The binder covers a mostly helical surface of a globin domain-containing protein from Marivita. Acidic and basic side chains mingle there with nonpolar ones, and short loops border the site. The binder is a nanobody, whose variable loops are called CDR1, CDR2 and CDR3.

Target sequence: MLTTPQVELIQNSFTAAVTARDDLVTDFYQTLFLKAPSVRGMFKEDISDQSEKLAAILQLAVQKLGDLEALVGPLHALGAQHVEYGAEPGHYTAVAETLVECLARAVGPDWTEDHAAAWNNAFTFIAQTMLDGADMAAPRQ

Starting nanobody: QVQLQESGGGLVQAGGSLRLSCAVSGITFSSADMYWYRQAPGKQRELVAIIDSDGETDYADSAKGRFTISRDNTKNTVYLQMDNLKPEDTAVYYCNAFRKGLSYWGQGTQVTVSS

Here is the predicted structure of the unmutated complex.
């Protein structure tokens, strides 16, 4: 679970990252597709619309981290929806690790071990909650 | 104190070759993921090549077939062999290390490819 200091670290470092780099989402996709090529087939060739949607969703999720119970329902629904896209547990791990790497690069010297721990805790919660939602929606066939 | 020191840049004719080095100190190099980025004037910084701690590599499309990333864990050094260089490869090349959630940048080395 996230502590109040961890939520503040995440929110402040996200603001710093998006302020420091206007290409954070581009770096994310470049890094993801190079490190985990198996996920490339889940994305459209033109990722410009997906990039804007990802940035907006991430901003909203970061703002809501102070109220994790409010995120559970939406995250269950999102996880169930991603089953249709062929998402697997390893895909969530690859995305989370890539986001942490890109955030660390964007924040630079102000990034600390506490930032890494806070972000990893957040992504673990998000990924597990989405996987739980996917399991609840699992087909009976 | 973590330090990344690039070297091997310079001026080269198109079709030529350069080998960049990045010496790393202050972290356990063998467990770090290593990256080369480049930034041309007026352009965004772009990822060129990755070599992870297990030695697995991948390349941006612009580098495939021409560039080779490698590492020597006994010398704590990552390399970028750049062959068949083109004027569009002109950029400052940066070494980046990522380990245990922390990222470190070198100062960069200039590569200039003349026609």
């Amino acid at each position: 679970m996230l502590t109040t200091p961890q939520v503040e670290l995440i929110q402040n470092s996200f603001t710093a990252a998006v302020t420091a780099r206007d290409d954070l989402v581009t770096d994310f996709y470049q890094t993801l597709f190079l490190k985990a090529p198996s996920v490339r087939g889940m994305f459209k060739e033109d990722i410009s619309d997906q990039s804007e949607k990802l940035a907006a969703i991430l901003q909203l999720a970061v703002q809501k981290l102070g109220d994790l119970e409010a995120l559970v329902g939406p995250l269950h629904a999102l996880g169930a929806q991603h089953v249709e896209y062929g998402a697997e547990p390893g895909h969530y791990t690859a995305v989370a690790e890539t986001l942490v790497e890109c955030l660390a690069r964007a924040v630079g010297p102000d990034w600390t071990e506490d930032h890494a721990a806070a972000w990893n805790n957040a992504f673990t919660f998000i990924a597990q909650t989405m996987l739980d939602g996917a399991d609840m929606a699992a087909p009976r066939q | 104190q973590v330090q990344l020191q690039e070297s091997g840049g310079g001026l080269v004719q198109a079709g030529g070759s350069l080998r960049l080095s990045c010496a790393v100190s202050g972290i356990t190099f063998s467990s770090a993921d290593m990256y080369w980025y480049r930034q041309a004037p007026g352009k965004q910084r772009e990822l060129v090549a990755i070599i992870d701690s297990d030695g697995e590599t991948d390349y941006a499309d612009s580098a495939k077939g021409r560039f080779t990333i490698s590492r020597d864990n006994t010398k704590n050094t990552v390399y970028l062999q750049m062959d068949n260089l083109k004027p569009e490869d002109t950029a400052v090349y940066y070494c980046n290390a990522f380990r245990k959630g922390l990222s470190y940048w070198g100062q960069g080395t200039q590569v200039t490819v003349s026609s």

Residues are numbered sequentially along each chain, not by an antibody scheme. Every structure and change in binding described here comes from a computer model, not from experiment. Each step makes replacements in the reference, the best design so far, and is compared with it.

## Step 1: Positions 59 and 98

Q: What do Y59L in CDR2 and F98Y in CDR3 do to the starting nanobody?

A: Predicted binding is much stronger, and this design becomes the reference. Tyr98 lies against target Glu101 as phenylalanine does, and residue 59 only grazes target Leu34 in either form. The binder's framework Tyr37 gains packing against target Asp27. These small differences hardly explain so large a gain, and neither replacement can be credited alone.

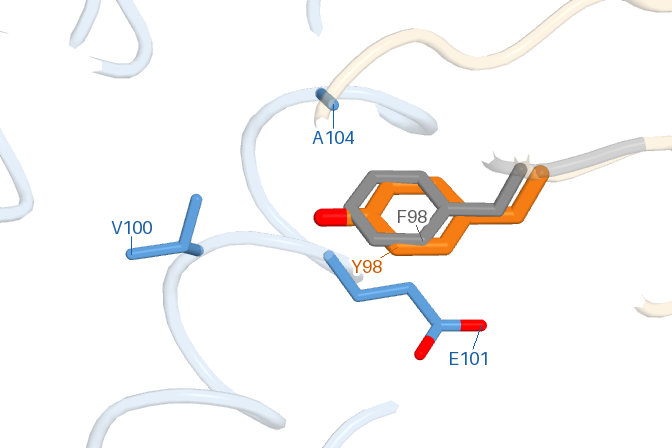
F98Y beside target Val100, Glu101 and Ala104, with the old side chain gray, the new one orange and target residues blue. Throughout, dashed lines are the polar contacts of just the one model drawn; the text goes by what most predictions agree on, which may be fewer bonds.

## Step 2: Positions 35 and 98

Q: How does Y35W in CDR1 fare together with Y98V?

A: The calculation strongly disfavors the pair. In the reference, binder Tyr35 hydrogen-bonds to target Lys35 and Glu101, and binder Tyr98 rests on that same glutamate. The variant cannot be placed reliably, so its contacts are unknown. Tryptophan may be too bulky, or valine too short to substitute for a ring.

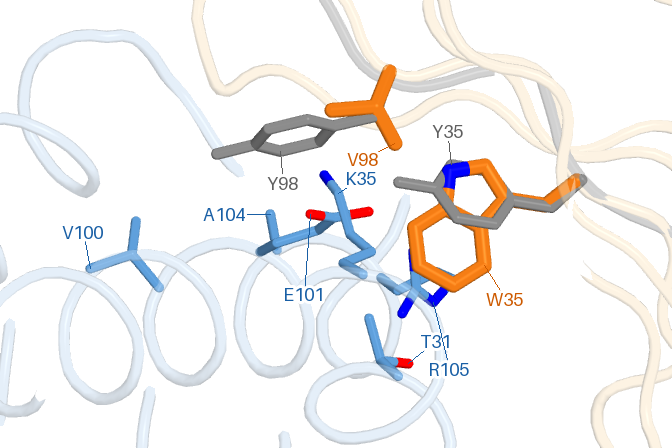
Y35W and Y98V laid onto the earlier design's pose, near target Lys35, Glu101 and Arg105.

## Step 3: Positions 59 and 102

Q: What follows from L59I with L102D in CDR3?

A: By the model, this variant is far less likely to bind, and no dependable pose emerges. In the reference, binder Leu102 lies against target Trp111, Thr112 and Glu113. Aspartate would bring a negative charge toward that glutamate, a likelier cause than the subtle change at peripheral position 59.

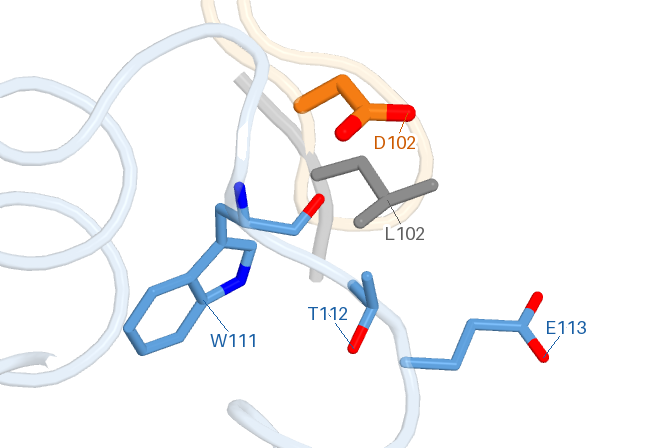
L102D near target Trp111, Thr112 and Glu113.

## Step 4: Positions 59 and 98

Q: What if L59Y restores the original tyrosine alongside Y98E?

A: Predicted binding is much weaker, and the model settles on no trustworthy arrangement. Binder Glu98 would put a carboxylate where a ring covers target Glu101, so repulsion is plausible. Reversing part of step 1 may also contribute.

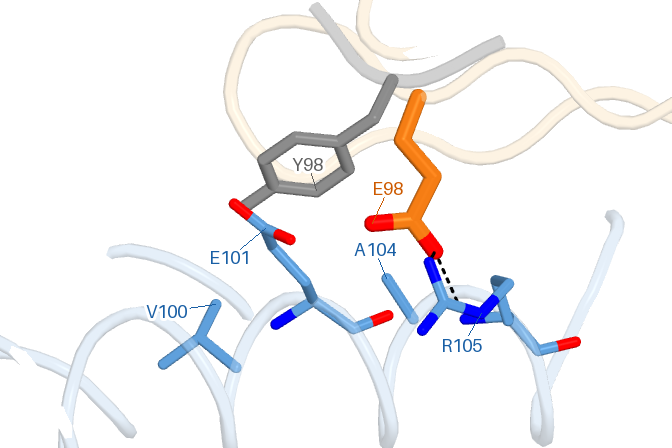
Y98E near target Val100, Glu101, Ala104 and Arg105.

## Step 5: Positions 35 and 101

Q: How does the model respond to Y35H with G101N in CDR3?

A: The pair is favored by the calculation, and both replacements enter the reference. Binder His35 keeps the hydrogen bonds to target Lys35 and Glu101, though it loses tyrosine's packing on the latter. Binder Asn101 retains glycine's backbone hydrogen bond to target Trp111 and adds a side chain that meets target Ala116. That extra contact may account for the gain.

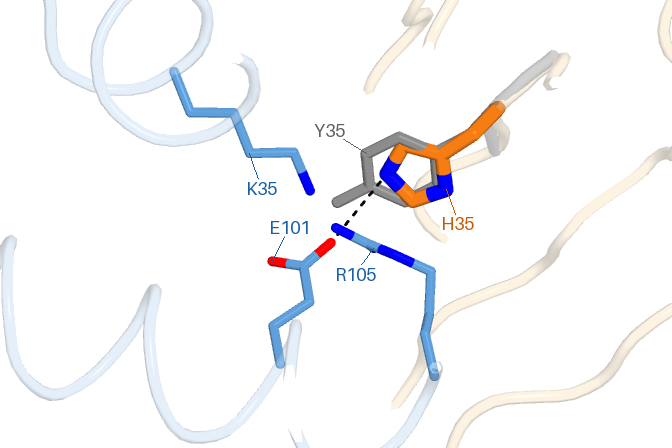
Y35H beside target Lys35, Glu101 and Arg105.

## Step 6: Positions 35, 58 and 103

Q: What comes of combining H35Y with D58K in CDR2 and S103A in CDR3?

A: Predicted binding is stronger, so all three are carried forward. Each position keeps its target partners: Tyr35 hydrogen-bonds to Lys35 and Glu101, Lys58 leans on Leu34, and Ala103 sits against Ala104 and Arg105. Binder Gln44 loses packing against target Asp22. Lysine's long hydrocarbon stem may suit a leucine neighbor better than aspartate does, and alanine is easier to bury than serine, but the contacts do not single out a cause.

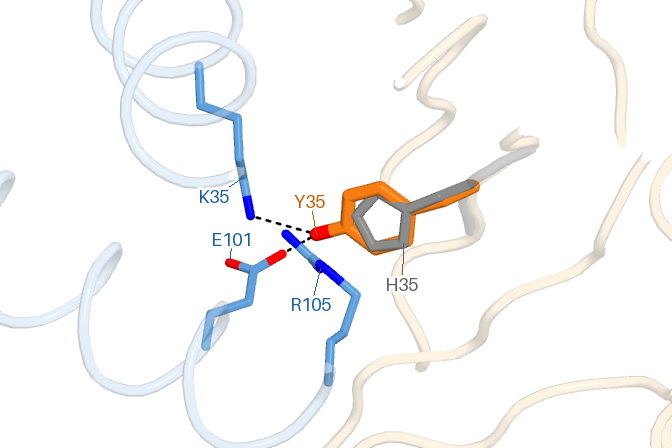
H35Y beside target Lys35, Glu101 and Arg105.

## Step 7: Positions 33, 35 and 102

Q: What is the effect of D33Y and Y35S, both in CDR1, with L102I?

A: Together they are predicted to be very harmful. Binder Asp33's salt bridge to target Lys35 gives way to simple packing by tyrosine, while Ser35 makes no lasting contact. Ile102 meets target Thr112 and Glu113 just as leucine does. The lost polar bonds of CDR1 probably outweigh a new hydrogen bond from binder Lys58 to the backbone of target Leu34.

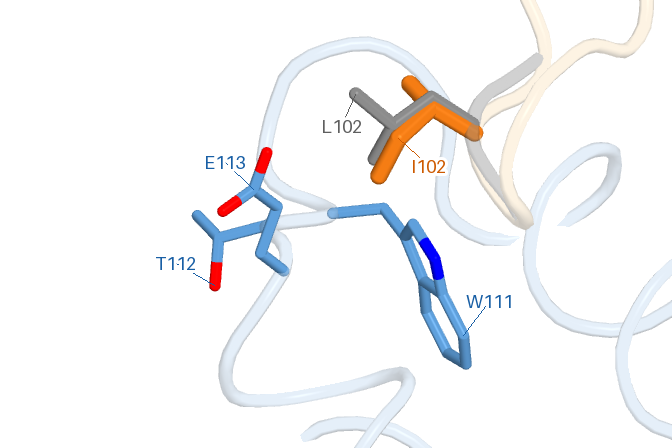
L102I beside target Trp111, Thr112 and Glu113.

## Step 8: Positions 58 and 98

Q: How does the reversion K58D fare with Y98Q?

A: This design is much less likely to bind, by the model. Binder Asp58 still touches target Leu34, Gln98 still touches target Glu101, and binder Asn101 even gains contact with target Val100. The contacts therefore leave the drop unexplained. A flexible amide may be a poor substitute for a flat ring, or the acid at 58 may be costly.

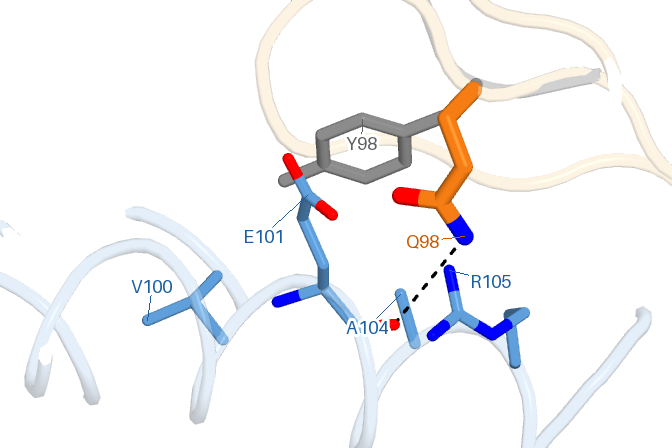
Y98Q beside target Val100, Glu101, Ala104 and Arg105.

## Step 9: Positions 98 and 102

Q: What happens when Y98H accompanies L102N?

A: The calculation disfavors the combination. Binder His98 stays against target Glu101, and binder Tyr35 gains packing there. Asn102, however, gives up leucine's fit against target Thr112 and Glu113 and only brushes Trp111 and Thr112. Both replacements exchange hydrocarbon surface for polar groups, and either could be responsible.

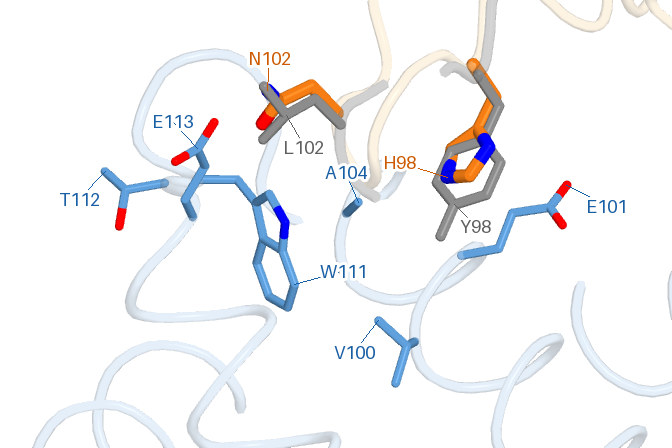
L102N and Y98H near target Glu101, Trp111, Thr112 and Glu113.

## Step 10: Positions 59, 96 and 98

Q: How do L59M and the CDR3 replacements N96D and Y98W compare with the reference?

A: Predicted binding is weaker. Binder Trp98 spreads over target Val100, Glu101 and Ala104, while Met59 remains marginal. Asp96 scarcely reaches target Arg105, on which asparagine rests, and binder Trp105 loses its hydrogen bond to that arginine's backbone. A broader ring may not make up for a loosened hold on the arginine.

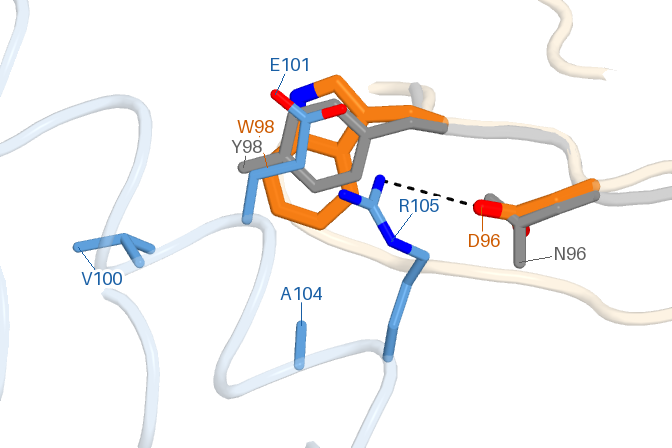
Y98W and N96D beside target Val100, Glu101, Ala104 and Arg105.

## Step 11: Positions 33, 58 and 102

Q: What do D33Y, K58I and L102I do together?

A: They are strongly disfavored by the calculation. Binder Ile58 keeps the contact with target Leu34, and Ile102 those with target Thr112 and Glu113. The clear difference is at binder position 33, where the salt bridge to target Lys35 again becomes packing. Since Tyr35 is present this time, suspicion falls on the missing acid, although no variant tests D33Y alone.

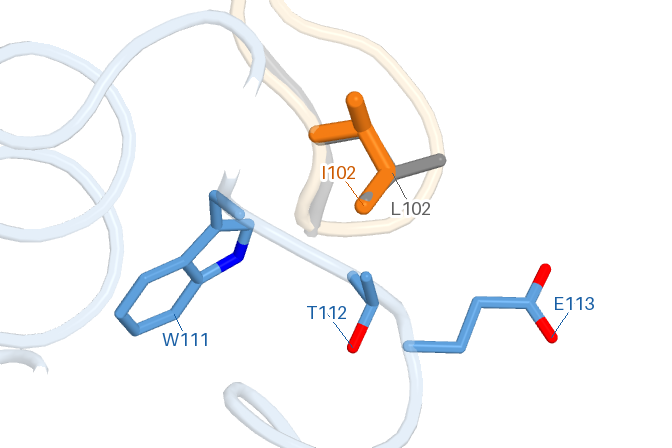
L102I near target Trp111, Thr112 and Glu113.

## Step 12: Positions 35 and 102

Q: What is the outcome of Y35H with L102A?

A: Predicted binding is about the same, and the reference is kept. Binder His35 preserves the hydrogen bonds to target Lys35 and Glu101. Ala102 withdraws from target Thr112 and Glu113 and just skims Trp111, so leucine's packing appears dispensable. If histidine and tyrosine are equivalent at 35, the gains in steps 5 and 6 probably come from the accompanying replacements.

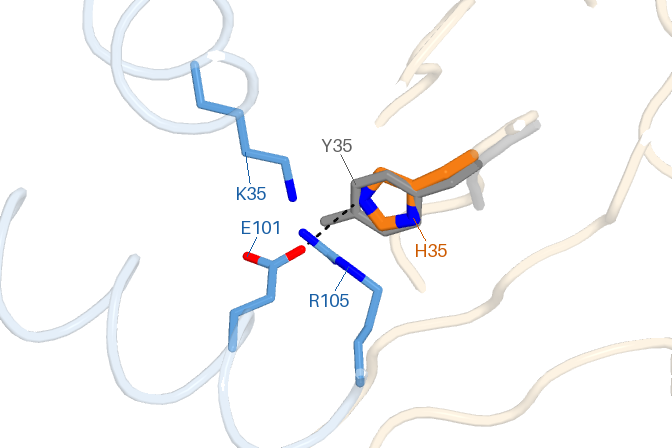
Y35H near target Lys35, Glu101 and Arg105.

## Step 13: Positions 35 and 102

Q: How does Y35L perform with L102I?

A: The pair is predicted to be harmless but brings no gain, so it is not kept. Binder Leu35 cannot form tyrosine's hydrogen bonds and only lightly touches target Glu101 and Arg105. Ile102 maintains leucine's contacts. The hydrogen bonds at 35 thus seem optional here, and L102I looks an unlikely cause of the drops in steps 7 and 11, which points further toward D33Y.

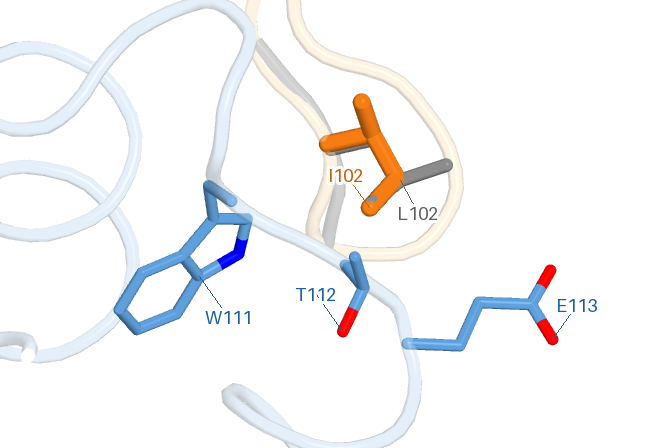
L102I next to target Trp111, Thr112 and Glu113.

## Step 14: Positions 59 and 98

Q: What results from L59F with Y98F?

A: The calculation shows no clear preference, and the reference stands. Binder Phe59 is as peripheral to target Leu34 as leucine, and Phe98 covers target Glu101 as tyrosine does. In this background the ring at 98 seems sufficient without its hydroxyl, which leaves the large gain of step 1 unresolved.

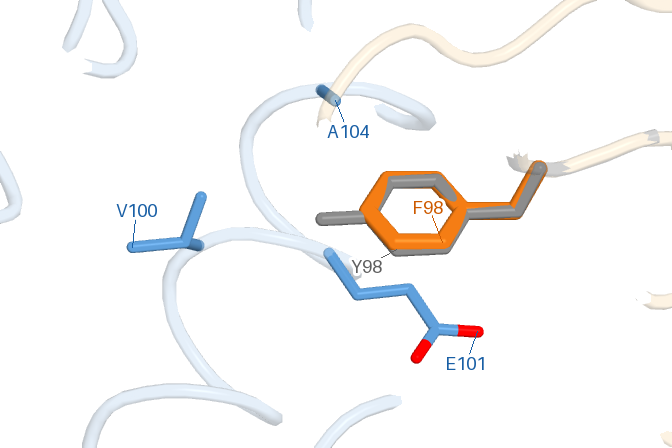
Y98F beside target Val100, Glu101 and Ala104.

## Step 15: Positions 35, 96 and 102

Q: What does the model make of Y35K, N96D and L102S?

A: The variant is less likely to bind, by the model. Binder Lys35 forms a salt bridge with target Glu101 but approaches the positive Arg105. Binder Asp96 does the reverse, pairing with the arginine while nearing the glutamate. Ser102 makes only faint contact. The salt bridges from binder Asp33 to target Lys35 and from binder Arg45 to target Asp23 disappear, as does binder Trp105's hydrogen bond. These losses and the nearby like charges plausibly outweigh the new attractions.

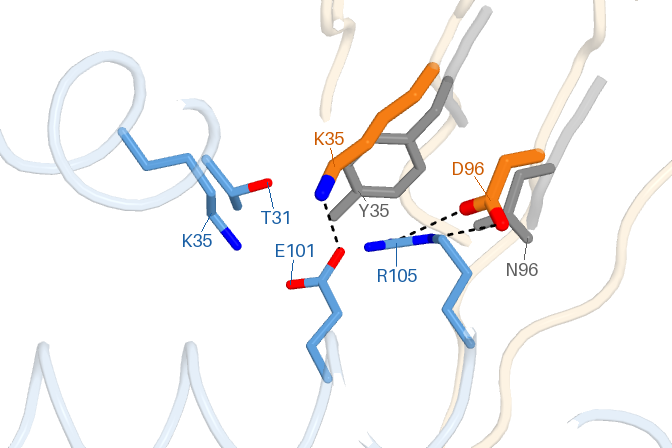
Y35K and N96D among target Thr31, Lys35, Glu101 and Arg105.

## Step 16: Positions 50, 98 and 102

Q: How does I50L in CDR2 combine with Y98N and L102G?

A: The set is predicted to be harmful. Binder Leu50 keeps isoleucine's packing on target Leu34 and Lys35. In CDR3, side-chain packing yields to hydrogen bonds with the target backbone, Asn98 at Glu101 and Gly102 at Trp111, while Asn101 gains one at Glu113. Binder Asp33 and Tyr35 both lose their bonds to target Lys35, and binder Gln44 loses its bond to target Asp22. The binder may be shifting toward its CDR3 contacts at the expense of others.

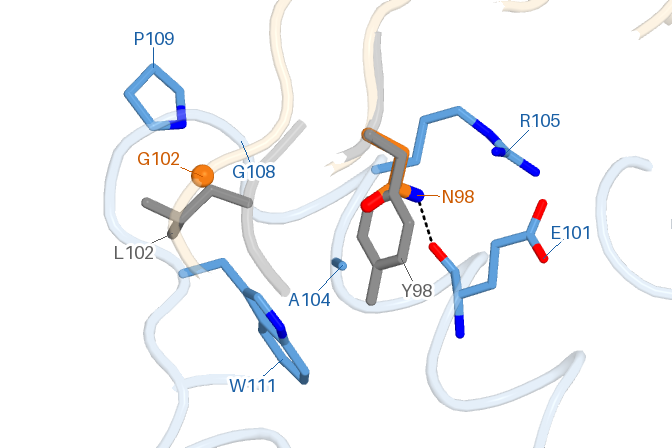
L102G and Y98N near target Glu101, Arg105 and Trp111, with the old binder laid onto the new pose.

## Step 17: Positions 35, 96 and 101

Q: What is the effect of Y35N, N96Y and N101Y?

A: Predicted binding is weaker. Binder Tyr96 adds hydrogen bonds to target Glu101 and Arg105, and binder Tyr101 keeps asparagine's contacts with target Trp111 and Ala116. But Asn35 loses tyrosine's hydrogen bonds, binder Asp33 loses its salt bridge, and binder Tyr37 parts from target Asp27. The larger residue at 96 may displace these established contacts.

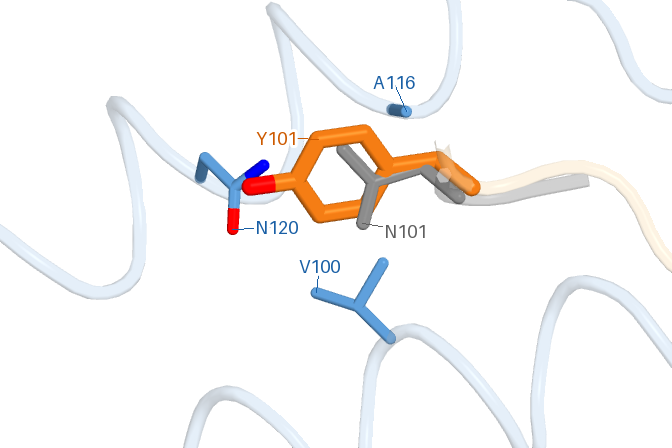
N101Y beside target Val100, Ala116 and Asn120.

## What the target wants

The best design is the reference from step 6. It carries D58K, Y59L, F98Y, G101N and S103A, and its predicted binding is much stronger than the starting nanobody's, with a confidently modelled interface.

Final nanobody: QVQLQESGGGLVQAGGSLRLSCAVSGITFSSADMYWYRQAPGKQRELVAIIDSDGETKLADSAKGRFTISRDNTKNTVYLQMDNLKPEDTAVYYCNAYRKNLAYWGQGTQVTVSS

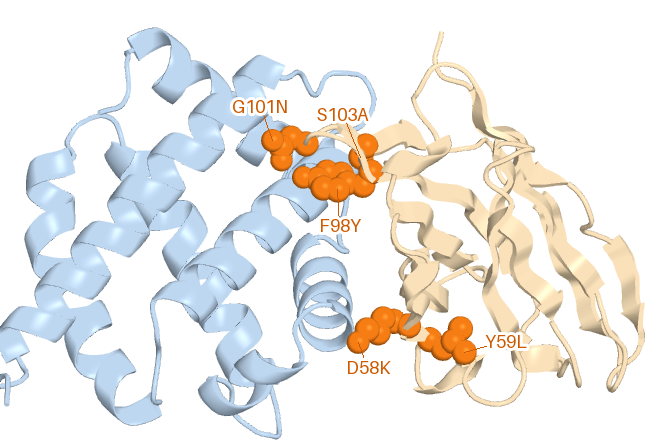
The final complex, with the target pale blue, the binder pale orange and side chains that differ from the start as orange spheres.

The predictions favor an acid at binder position 33 to pair with target Lys35, since every variant seen to lose that salt bridge fares worse. At 98 they favor tyrosine or phenylalanine over target Glu101. Position 35 accepts tyrosine, histidine or leucine, and 102 accepts the nonpolar leucine, isoleucine or alanine. Lys58 against target Leu34, Asn101 against Trp111 and Ala116, and Ala103 against Ala104 and Arg105 all arrive in favored combinations, though none is tested alone. Position 59 makes little contact and accepts leucine or phenylalanine.

The framework carries much of the remaining modelled interface, untested by any replacement. Binder Tyr37 and Trp105 hold target Arg105, Gln44 and Arg45 engage target Asp22 and Asp23, and Leu47 joins CDR2's Ile50 on target Leu34.

As far as combined replacements can show, the predictions argue against nonaromatic residues at 98, polar or acidic ones at 102, and exchanging the neutral Asn96 for aspartate or tyrosine. Target Glu101 and Arg105 lie close enough that a charge attracted to one can be repelled by the other, and the calculation does not favor new bonds that come at the cost of the existing network.